Client: The target is the YCII-related domain-containing protein from Rhodobacterales, and the binder is an antibody Fv.
Target sequence: MTHWTVTFQDAPDMARVRADRARRDAHIAFVRAHPELQIGGALAMRPEQDFPGAIWNVEAASRDAVERLILRDPYYVASLRRYQITKWGRLPVTDAPVA
Starting binder, heavy and light chains: VH: QVQLVQSGAEVKKPGSSVKVSCKASGGSISNSIIGWVRQAPGQGLEWVGSVIPILGFANYARKFQGRVTITADKSSNIAYMELTSLRFEDTAVYYCARDELKFVNPDELYYSGAFDVWGQGTTVTVSS VL: QSALTQPPSASGSPGQSVTISCTGTYNDGGKLKYVSWYQQHAGKVPKLMIFEVSKRPSGVPDRFSGSKSGNTASLTVSGLQAEDEADYYCSSDTGSFVPLVFGGGTKLTVL

Predicted complex (target, then binder):
């Protein structure tokens, strides 16, 4: 399994999506159904960050698996939410890149 | 060479809060994971939590969840740890430490998983 | 849910080799993957000696070596010197990059 981080960039109207009670309840249920997904803890963020799921930590086999989780989240709205998927790893000590 | 310099010793009463600062020089905290590790008198090292300033993300040890906040101000190059509802058992030396982040390519971050630079420690004493 | 267990003490005479163990205990089938070792002299800040199981930071003598077999990591100090007398801590993550665990520490005495 590989460790991934998802960083979201939301338009201002995304705050209304997160405040919608039906979507919030569906989002909470979605998160509970996916133990590979950890939404960041109680981070003291800047005031402009007003939504849950600003940063995800995901254990998944591939980038595609991570992207499927993003697109299936009830909070996902294509016109309002962009994302960047970052892979995390350790640098190899002994391997030449092309040897 | 990156150095971490912490704020001075604190004496606090039970139930109060403490905020410890950790200023980096010789490098940016934006290239780092900044961790906080404490050591009670005569005891071992205990991870409190860490912040990743470039991601705006922090995570905390379970026993501190709800009482600790770890933040970073990238512009001043200072990380902070605030611990609330202090108890006598919170008496310890609190260290900040860093693990360097490296981009290998546009979509990959690499790290060593270890703290290679440590602050000098801040003694926090909780007494009535 | 992981814990790292170290012996509380270890000792050796100058010139000998000493090995300090660090064993991971997991209740969910997890495995010890990446291990770091720190040296702490009395009253001093910790110093990174080994990271990623066996890698030495610049300036750490090659008489300090690390290895892992299964869920047990080992720090070996060869050619033991008086200055090696210190507390030694292992550390590992749980497979995610943020949560860390430290072992309880081993006091190394040079006889």
């Amino acid at each position: 399994m590989t460790h991934w981080t998802v960083t979201f960039q939301d338009a201002p109207d995304m705050a209304r999506v997160r405040a919608d009670r039906a979507r919030r309840d569906a989002h909470i249920a979605f998160v509970r159904a996916h133990p590979e997904l950890q939404i960041g803890g109680a981070l003291a963020m800047r005031p402009e960050q007003d939504f849950p799921g600003a940063i995800w930590n995901v254990e998944a086999a591939s980038r595609d698996a991570v992207e499927r989780l993003i697109l299936r989240d009830p909070y996902y709205v294509a016109s309002l939410r962009r994302y960047q998927i970052t892979k995390w790893g350790r640098l190899p000590v002994t391997d030449a890149p092309v040897a | 060479q990156v150095q971490l310099v912490q704020s001075g010793a604190e004496v606090k009463k039970p139930g109060s809060s403490v905020k410890v600062s950790c200023k980096a020089s010789g490098g940016s905290i934006s290239n780092s994971i900044i961790g906080w590790v404490r050591q009670a008198p005569g005891q071992g090292l205990e991870w409190v939590g860490s912040v990743i300033p470039i991601l705006g993300f922090a995570n905390y040890a379970r026993k501190f969840q709800g009482r600790v906040t770890i933040t970073a101000d990238k512009s001043s190059n200072i990380a902070y740890m605030e611990l609330t509802s202090l108890r006598f058992e919170d008496t310890a030396v609190y260290y900040c430490a860093r693990d360097e982040l490296k981009f290998v390519n546009p979509d990959e971050l690499y790290y060593s998983g270890a703290f290679d630079v440590w602050g000098q420690g801040t003694t926090v004493t909780v007494s009535s | 849910q992981s814990a790292l267990t170290q012996p509380p003490s270890a000792s050796g005479s100058p010139g000998q080799s000493v090995t300090i163990s660090c064993t991971g205990t997991y209740n969910d089938g997890g495995k010890l993957k990446y291990v770091s070792w720190y040296q702490q002299h009395a009253g001093k800040v910790p110093k990174l000696m080994i990271f990623e199981v066996s890698k030495r930071p610049s300036g750490v003598p090659d008489r300090f070596s690390g290895s892992k077999s299964g869920n047990t990591a080992s720090l070996t100090v060869s050619g033991l010197q008086a200055e090696d007398e210190a507390d030694y801590y292992c550390s590992s993550d749980t497979g995610s990059f943020v949560p860390l665990v430290f072992g309880g520490g081993t006091k190394l005495t040079v006889l």
Residues are numbered sequentially along each chain. The structures and effects discussed here all come from computation, with binding judged by interface scores; no experiment has measured any of them.

Client: Say we engineer heavy-chain Y110P/Y111F into the starting binder for the first trial. Gain, loss, or no real change in predicted binding?

Consultant: Loss, by prediction, and a plain one. Both residues sit in CDR-H3, the long heavy-chain loop. Y110P replaces an aromatic side chain with a rigid ring that restricts the backbone, while Y111F removes only a hydroxyl. The model can't place the binder reliably on the target before or after, so no contact explains the result, and the two changes can't be separated. The starting binder remains the current lead.

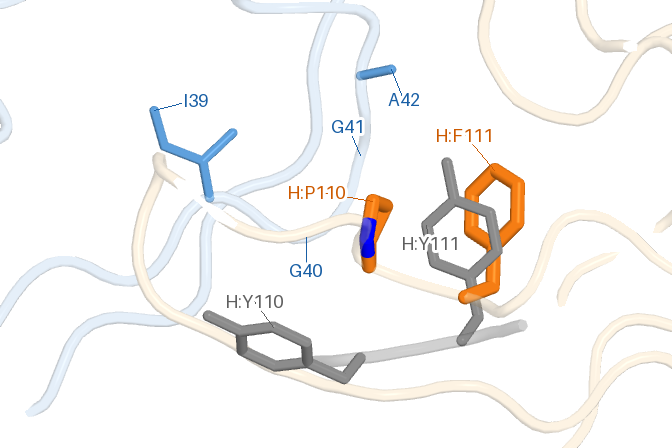
Close-up of heavy-chain Y110P/Y111F, with the old side chains gray, the new ones orange and the target's I39, G40, G41 and A42 blue; the old binder is laid onto the new pose. These views use one predicted model apiece and draw its polar contacts as dashes; some don't hold up in repeat predictions, and the text doesn't count them.

Client: Next trial, still on the starting binder: heavy-chain G56S/D107E with light-chain Y34D. What is the expected outcome relative to the current lead?

Consultant: Likely impaired relative to the lead. G56S adds a small polar group in CDR-H2, D107E lengthens an acid in CDR-H3, and Y34D swaps an aromatic ring in CDR-L1 for a negative charge. There is still no trustworthy placement on either side of the comparison, so the contacts can't say which of the three is responsible. The lead stays as it was.

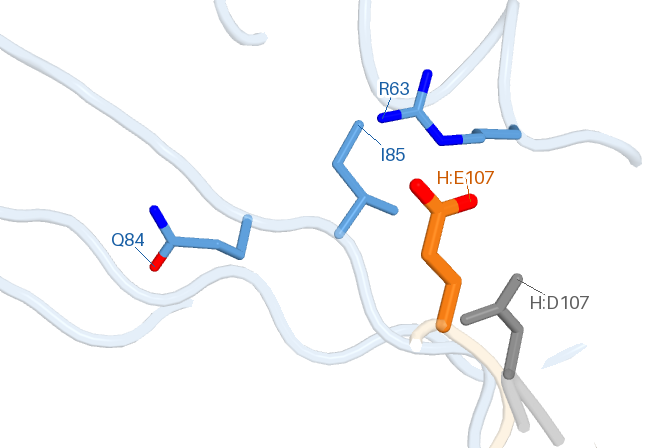
Close-up of heavy-chain D107E, with the target's R63, Q84 and I85.

Client: Does light-chain Y34N, on its own, damage predicted binding to the target?

Consultant: It does; predicted binding suffers. This is a single change, so the loss belongs to position 34. Asparagine is polar like tyrosine but smaller, and it has no aromatic ring. Losing that ring may be what costs, though without a dependable pose this is only an inference. Y34 stays in the lead.

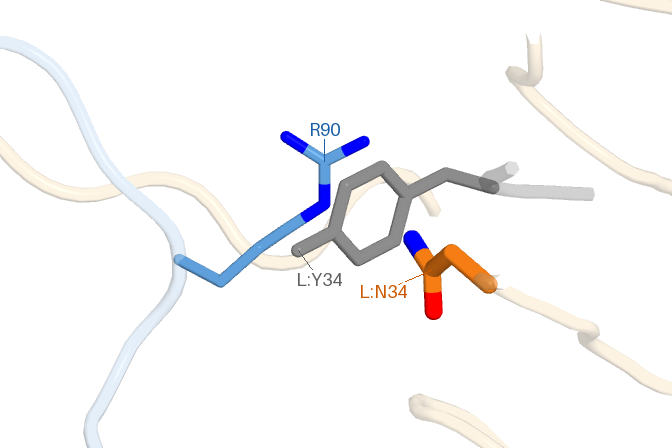
Close-up of light-chain Y34N, with the target's R90.

Client: Say we engineer heavy-chain A58I/E108D/L109P into the same lead. Gain, loss, or no real change?

Consultant: Loss, according to the model. A58I puts a bulkier greasy side chain in CDR-H2, E108D shortens an acid in CDR-H3, and L109P gives the neighboring position a backbone-restricting proline. The complex is still not placed with any confidence, so the contacts leave the result unexplained and the blame unassigned. None of the three is carried forward.

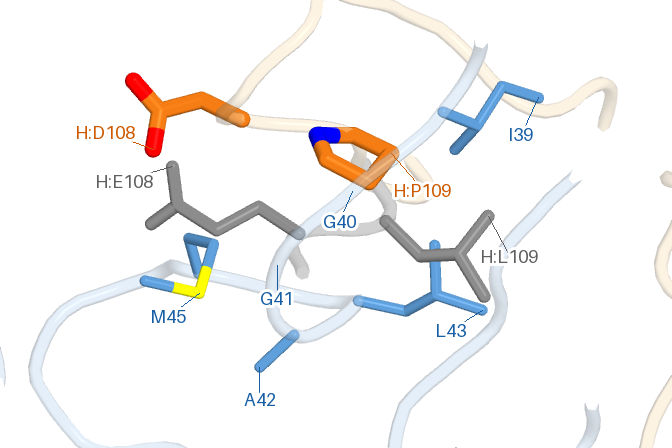
Close-up of heavy-chain L109P/E108D, with the target's I39, G40, G41, A42, L43 and M45; the old binder is laid onto the new pose.

Client: What is the expected outcome of heavy-chain L109K with light-chain Y34D/E52W, relative to the current lead?

Consultant: Likely impaired. L109K trades a greasy side chain in CDR-H3 for a positively charged one, Y34D again replaces the CDR-L1 tyrosine with an acid, and E52W replaces an acid in CDR-L2 with a large aromatic. All three change character sharply, but the uncertain pose offers no contacts to separate them. The starting binder is still the lead.

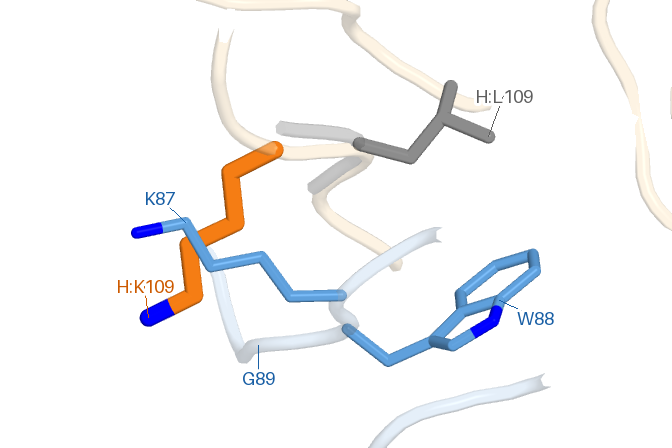
Close-up of heavy-chain L109K, with the target's K87, W88 and G89; the old binder is laid onto the new pose.

Client: Does light-chain Y34R damage predicted binding?

Consultant: It does; binding is predicted to weaken. Arginine is long and can reach as far as tyrosine, but it is charged and not aromatic. Y34N also loses the ring and also scores worse alone, so the two single changes together hint that the ring matters here. The pose remains too uncertain to show how. Y34 stays.

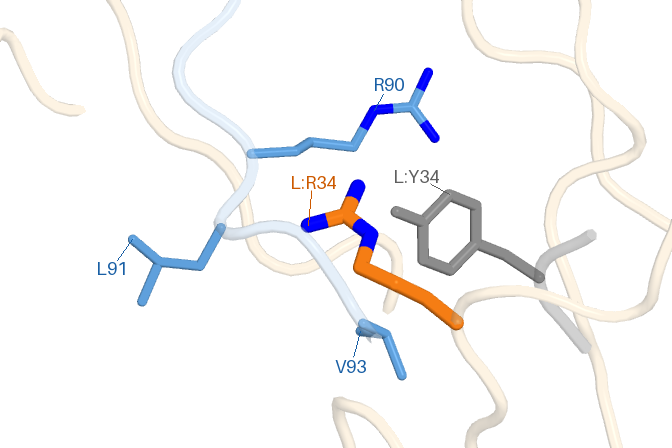
Close-up of light-chain Y34R, with the target's R90, L91 and V93.

Client: Say we engineer heavy-chain L101F into the lead. Gain, loss, or no real change?

Consultant: Gain, and a large one by prediction. Position 101 is in CDR-H3. With leucine there, the model has no reliable pose; with phenylalanine, it settles on one in which F101 lies against the target's W88. A flat aromatic ring probably suits tryptophan's broad surface better than leucine does. This is a single change, so the credit is its own. The starting binder plus L101F becomes the current lead.

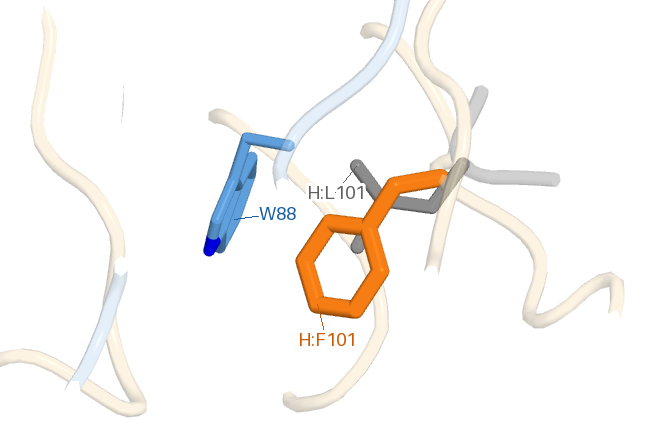
Close-up of heavy-chain L101F, with the target's W88.

Client: On that lead, what is the expected outcome of heavy-chain L109F/Y110F?

Consultant: Likely impaired, and severely. In the lead, L109 nestles against the target's T86 and W88 while its backbone hydrogen-bonds with the backbone of K87 and G89. Its neighbor Y110 covers G89, R90 and L91. With both changed to phenylalanine, the confident pose disappears. The larger ring at 109 may not fit the space leucine fills, but the pair was changed together, so that is a guess. L109 and Y110 stay.

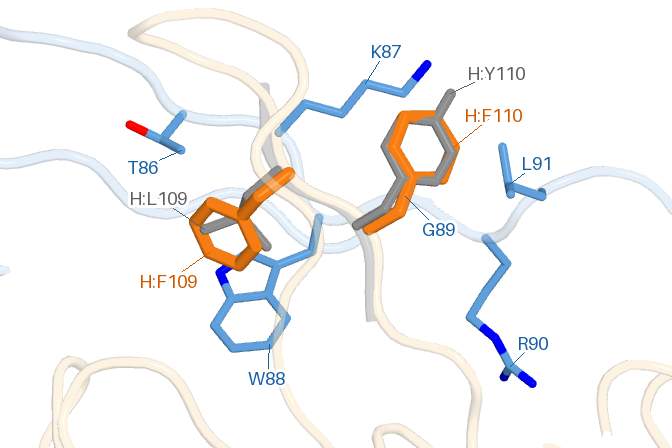
Close-up of heavy-chain L109F/Y110F, with the target's T86, K87, W88, G89, R90 and L91.

Client: Does heavy-chain L55S/D107S damage predicted binding to the target?

Consultant: It doesn't; predicted binding improves, plainly. In CDR-H2, L55 rests on the target's T5 and W88, whereas S55 gives up that greasy contact and hydrogen-bonds to N57. In CDR-H3, D107 hydrogen-bonds to Q84; S107 loses that bond in this model but keeps its backbone pairing with K87. A small polar side chain may suit the polar N57 better than leucine does, though the trial can't divide the credit. Both serines join F101 in the new lead.

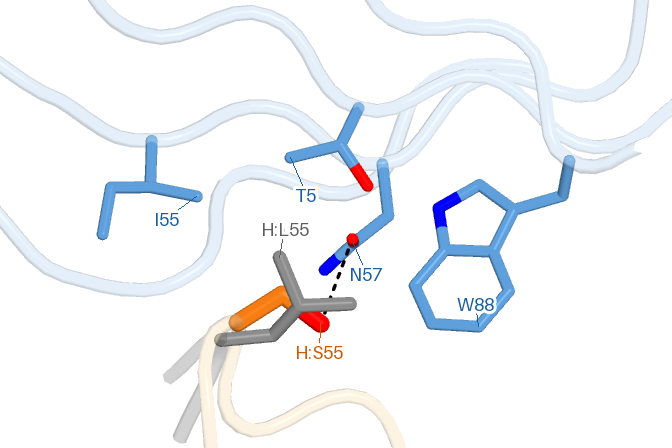
Close-up of heavy-chain L55S, with the target's T5, I55, N57 and W88.

Client: Say we engineer heavy-chain S55W/S112Y and light-chain Y34D into this lead. Gain, loss, or no real change?

Consultant: Loss, and a heavy one by prediction. W55 gains packing on the target's T5, T7, I55 and W88 but gives up the hydrogen bond to N57. In CDR-H3, Y112 touches L91 but loses the S112 backbone's hydrogen bond to R90. D34 forms a salt bridge with R90, yet drops the tyrosine's contact with V93 and its hydrogen bond to the backbone of L91. The whole pose shifts too: heavy-chain F57 leaves H3 for G40, and the P106 backbone loses its bond to T86. The new contacts apparently don't repay that disruption, and no one change can be singled out. The lead is unchanged.

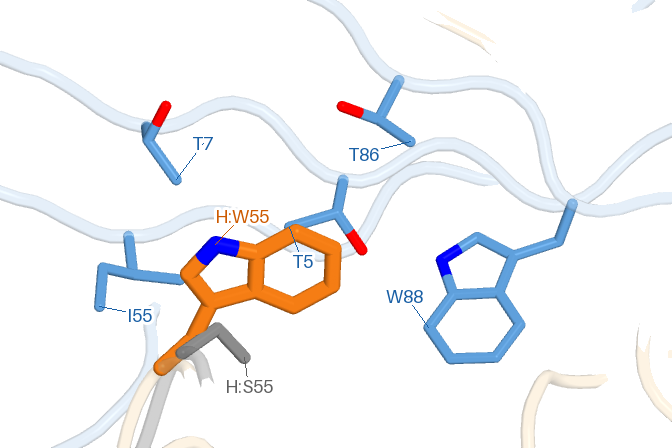
Close-up of heavy-chain S55W, with the target's T5, T7, I55, T86 and W88; the old binder is laid onto the new pose.

Client: What is the expected outcome of heavy-chain F57N relative to the current lead?

Consultant: Likely impaired, by a wide margin. F57, in CDR-H2, packs on the target's H3, Q38 and N57. Asparagine is small and polar, and with it the model no longer finds a confident pose. As the only change, it points directly at this side chain: the bulk and aromatic surface of F57 seem to help hold the complex together. F57 stays.

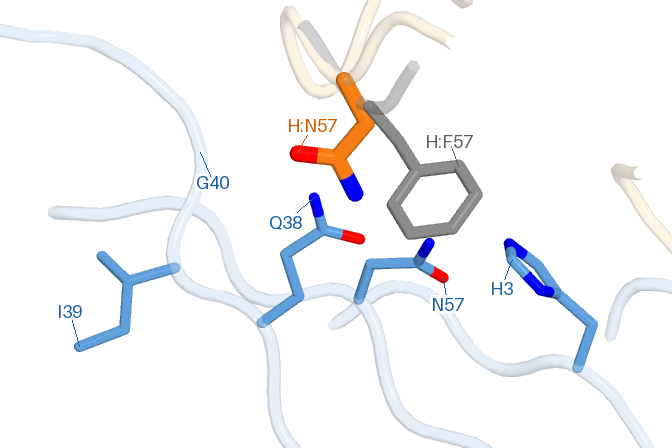
Close-up of heavy-chain F57N, with the target's H3, Q38, I39, G40 and N57.

Client: Does heavy-chain L109Y with light-chain E52W damage predicted binding?

Consultant: It does; binding is predicted to suffer badly. L109 again starts out packed on the target's T86 and W88, with backbone bonds to K87 and G89, and light-chain E52 lies against L91. After the change, neither position has a dependable placement. Tyrosine is bulkier than leucine and carries a hydroxyl, so a poor fit at 109 is plausible, but E52W could equally contribute. Neither is kept.

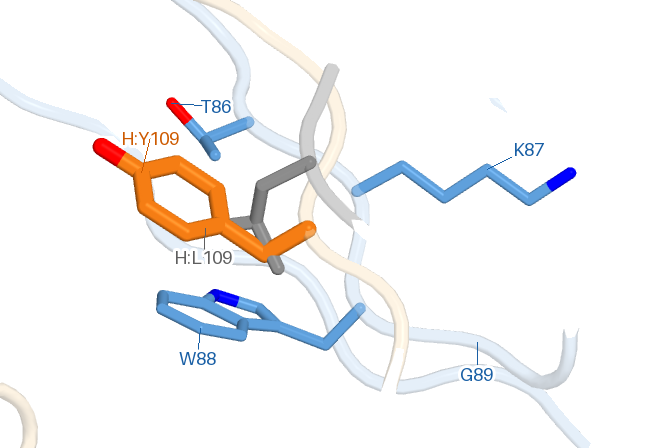
Close-up of heavy-chain L109Y, with the target's T86, K87, W88 and G89.

Client: Say we engineer heavy-chain G56L with light-chain D93E/P99A into the lead. Gain, loss, or no real change?

Consultant: Gain, a plain one in the predictions. In CDR-H2, G56 has no steady contact, while L56 packs on the target's G41. In CDR-L3, D93 and E93 both form a salt bridge with R90, so that attraction survives the swap. Position 99, also in CDR-L3, has no steady contact as proline or alanine. The new leucine contact is the visible difference, but the three arrive together, so its share is unproven. All three enter the lead.

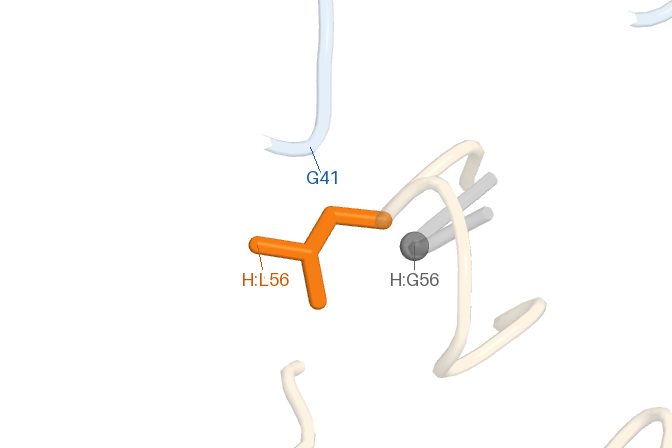
Close-up of heavy-chain G56L, with the target's G41.

Client: What is the expected outcome of heavy-chain S112Q relative to this lead?

Consultant: Likely comparable. At position 112 in CDR-H3, the listed contact is a hydrogen bond from the binder's backbone to the target's R90, and it is there with serine or glutamine. Because the side chain isn't making that bond, a longer polar one plausibly changes little. The lead keeps S112.

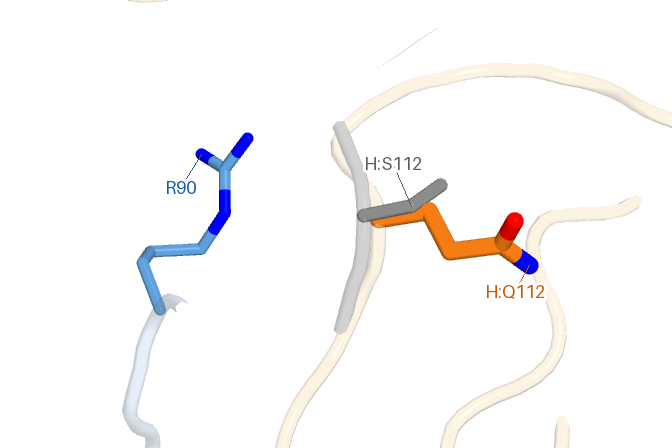
Close-up of heavy-chain S112Q, with the target's R90.

Client: Does heavy-chain S107D, which restores the original residue, damage predicted binding?

Consultant: It doesn't; predicted binding is stable. In this lead, S107 and D107 make the same contacts: a hydrogen bond to the target's Q84 and backbone pairing with K87. Either polar side chain seems able to satisfy Q84, and the negative charge brings no visible advantage. It also suggests that D107S contributed little to the earlier gain with L55S, although the surroundings have changed since. S107 stays.

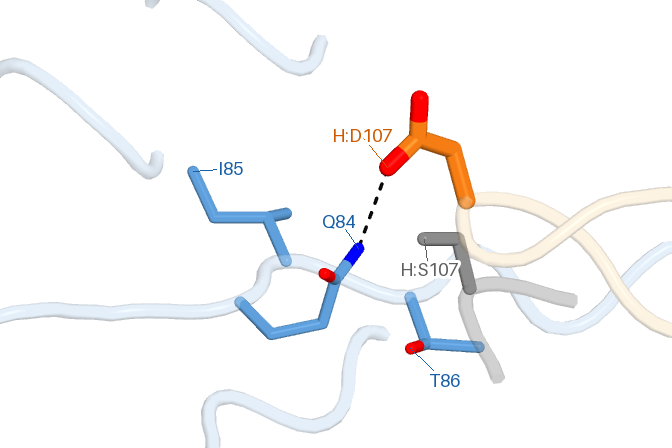
Close-up of heavy-chain S107D, with the target's Q84, I85 and T86.

Client: Say we engineer heavy-chain E108G/Y111F into the lead. Gain, loss, or no real change?

Consultant: Loss, and a large one by prediction. E108 packs on the target's K87, and Y111 covers W88, G89 and R90 while its backbone bonds to G89 and R90. Changing both leaves no confident pose. Glycine removes the glutamate side chain and makes the loop more flexible, which may matter more than the lost tyrosine hydroxyl, but the trial can't tell. E108 and Y111 remain.

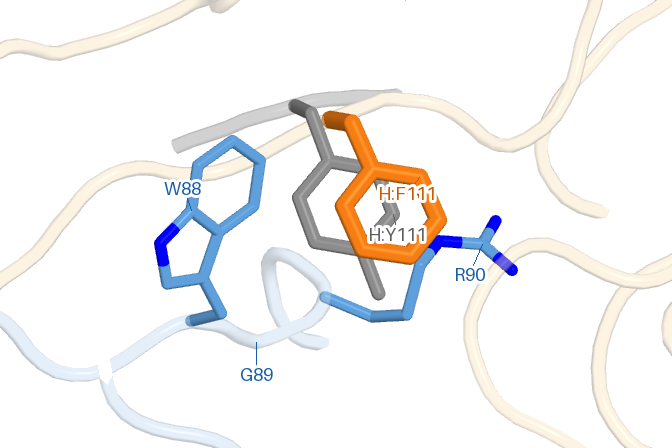
Close-up of heavy-chain Y111F, with the target's W88, G89 and R90.

Client: What is the expected outcome of light-chain K55S relative to the current lead?

Consultant: Likely comparable. K55, in CDR-L2, only grazes the target's L91, and S55 has no steady contact at all. Little was resting on this side chain, so little is lost by shortening it. The lead keeps K55.

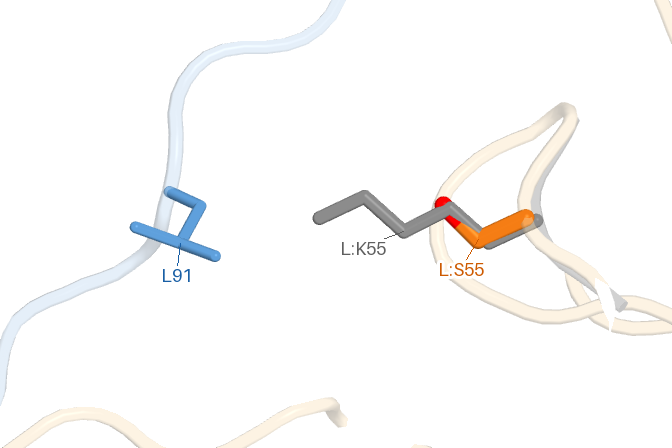
Close-up of light-chain K55S, with the target's L91.

Client: Does heavy-chain I33V/F57V with light-chain Y34W damage predicted binding?

Consultant: It does; the predicted loss is large. In CDR-H1, I33 packs on the target's W88, and the shorter V33 scarcely reaches it. V57 keeps N57 but loses H3. W34 keeps R90, V93 and the hydrogen bond to the backbone of L91, but no longer packs on L91, which light-chain E52 now touches instead. Elsewhere, the P106 backbone loses T86 and S107 loses Q84. Smaller side chains in the heavy chain may loosen the fit, though the three changes can't be separated. The lead stands.

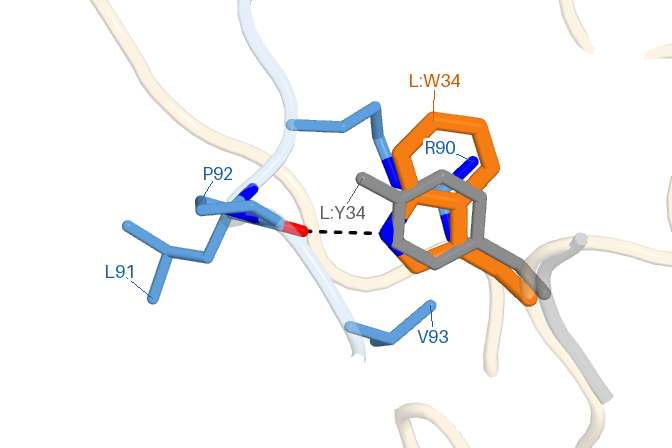
Close-up of light-chain Y34W, with the target's R90, L91, P92 and V93.

Client: Which design is best overall, and what separates it from the start?

Consultant: The best is the lead formed by G56L/D93E/P99A. It carries heavy-chain L55S, G56L, L101F and D107S, plus light-chain D93E and P99A. It is predicted to bind far better than the starting binder, and its modelled pose is confident.
Final binder, heavy and light chains: VH: QVQLVQSGAEVKKPGSSVKVSCKASGGSISNSIIGWVRQAPGQGLEWVGSVIPISLFANYARKFQGRVTITADKSSNIAYMELTSLRFEDTAVYYCARDEFKFVNPSELYYSGAFDVWGQGTTVTVSS VL: QSALTQPPSASGSPGQSVTISCTGTYNDGGKLKYVSWYQQHAGKVPKLMIFEVSKRPSGVPDRFSGSKSGNTASLTVSGLQAEDEADYYCSSETGSFVALVFGGGTKLTVL

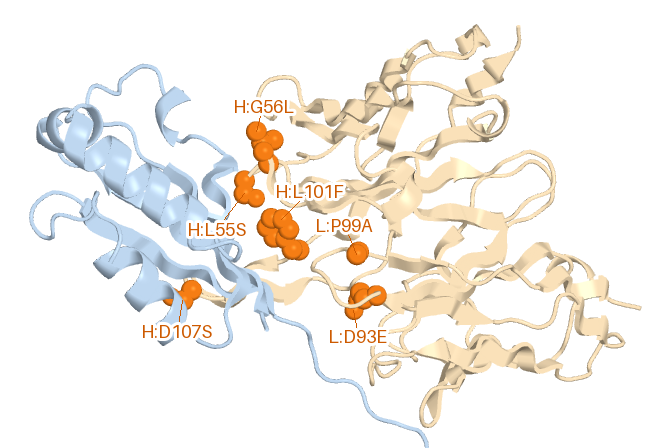
The whole final complex, with the target pale blue, the binder pale orange and the side chains that differ from the start shown as orange spheres.

Client: What does this target want from a binder?

Consultant: The predictions favor a greasy, partly aromatic surface around the target's W88, framed by polar and backbone bonds. Heavy-chain F101 has the clearest support, since that single change brings the large gain. I33 and I52 also pack on W88, and F57 should stay large and aromatic: asparagine alone loses the pose.

In CDR-H3, keep L109. Proline, lysine, phenylalanine and tyrosine all appear there in losing trials, though always with other changes. Keep Y110, E108 and Y111 too, with the same doubt. The backbone bonds from this loop to K87, G89 and R90 argue against anything that might distort it.

Small or polar side chains suit some spots. Heavy-chain S55 can bond to N57, position 107 accepts serine or aspartate opposite Q84, and position 112 tolerates serine or glutamine. L56 over G41 looks helpful but is not isolated.

On the light chain, keep Y34 against R90, L91 and V93; asparagine and arginine each score worse alone. Keep an acid at 93 to pair with the positive R90. K55 can be shortened at little predicted cost.

Above all, avoid judging a change by the contacts it adds. The trial with W55 gains several, yet the pose shifts and predicted binding falls sharply.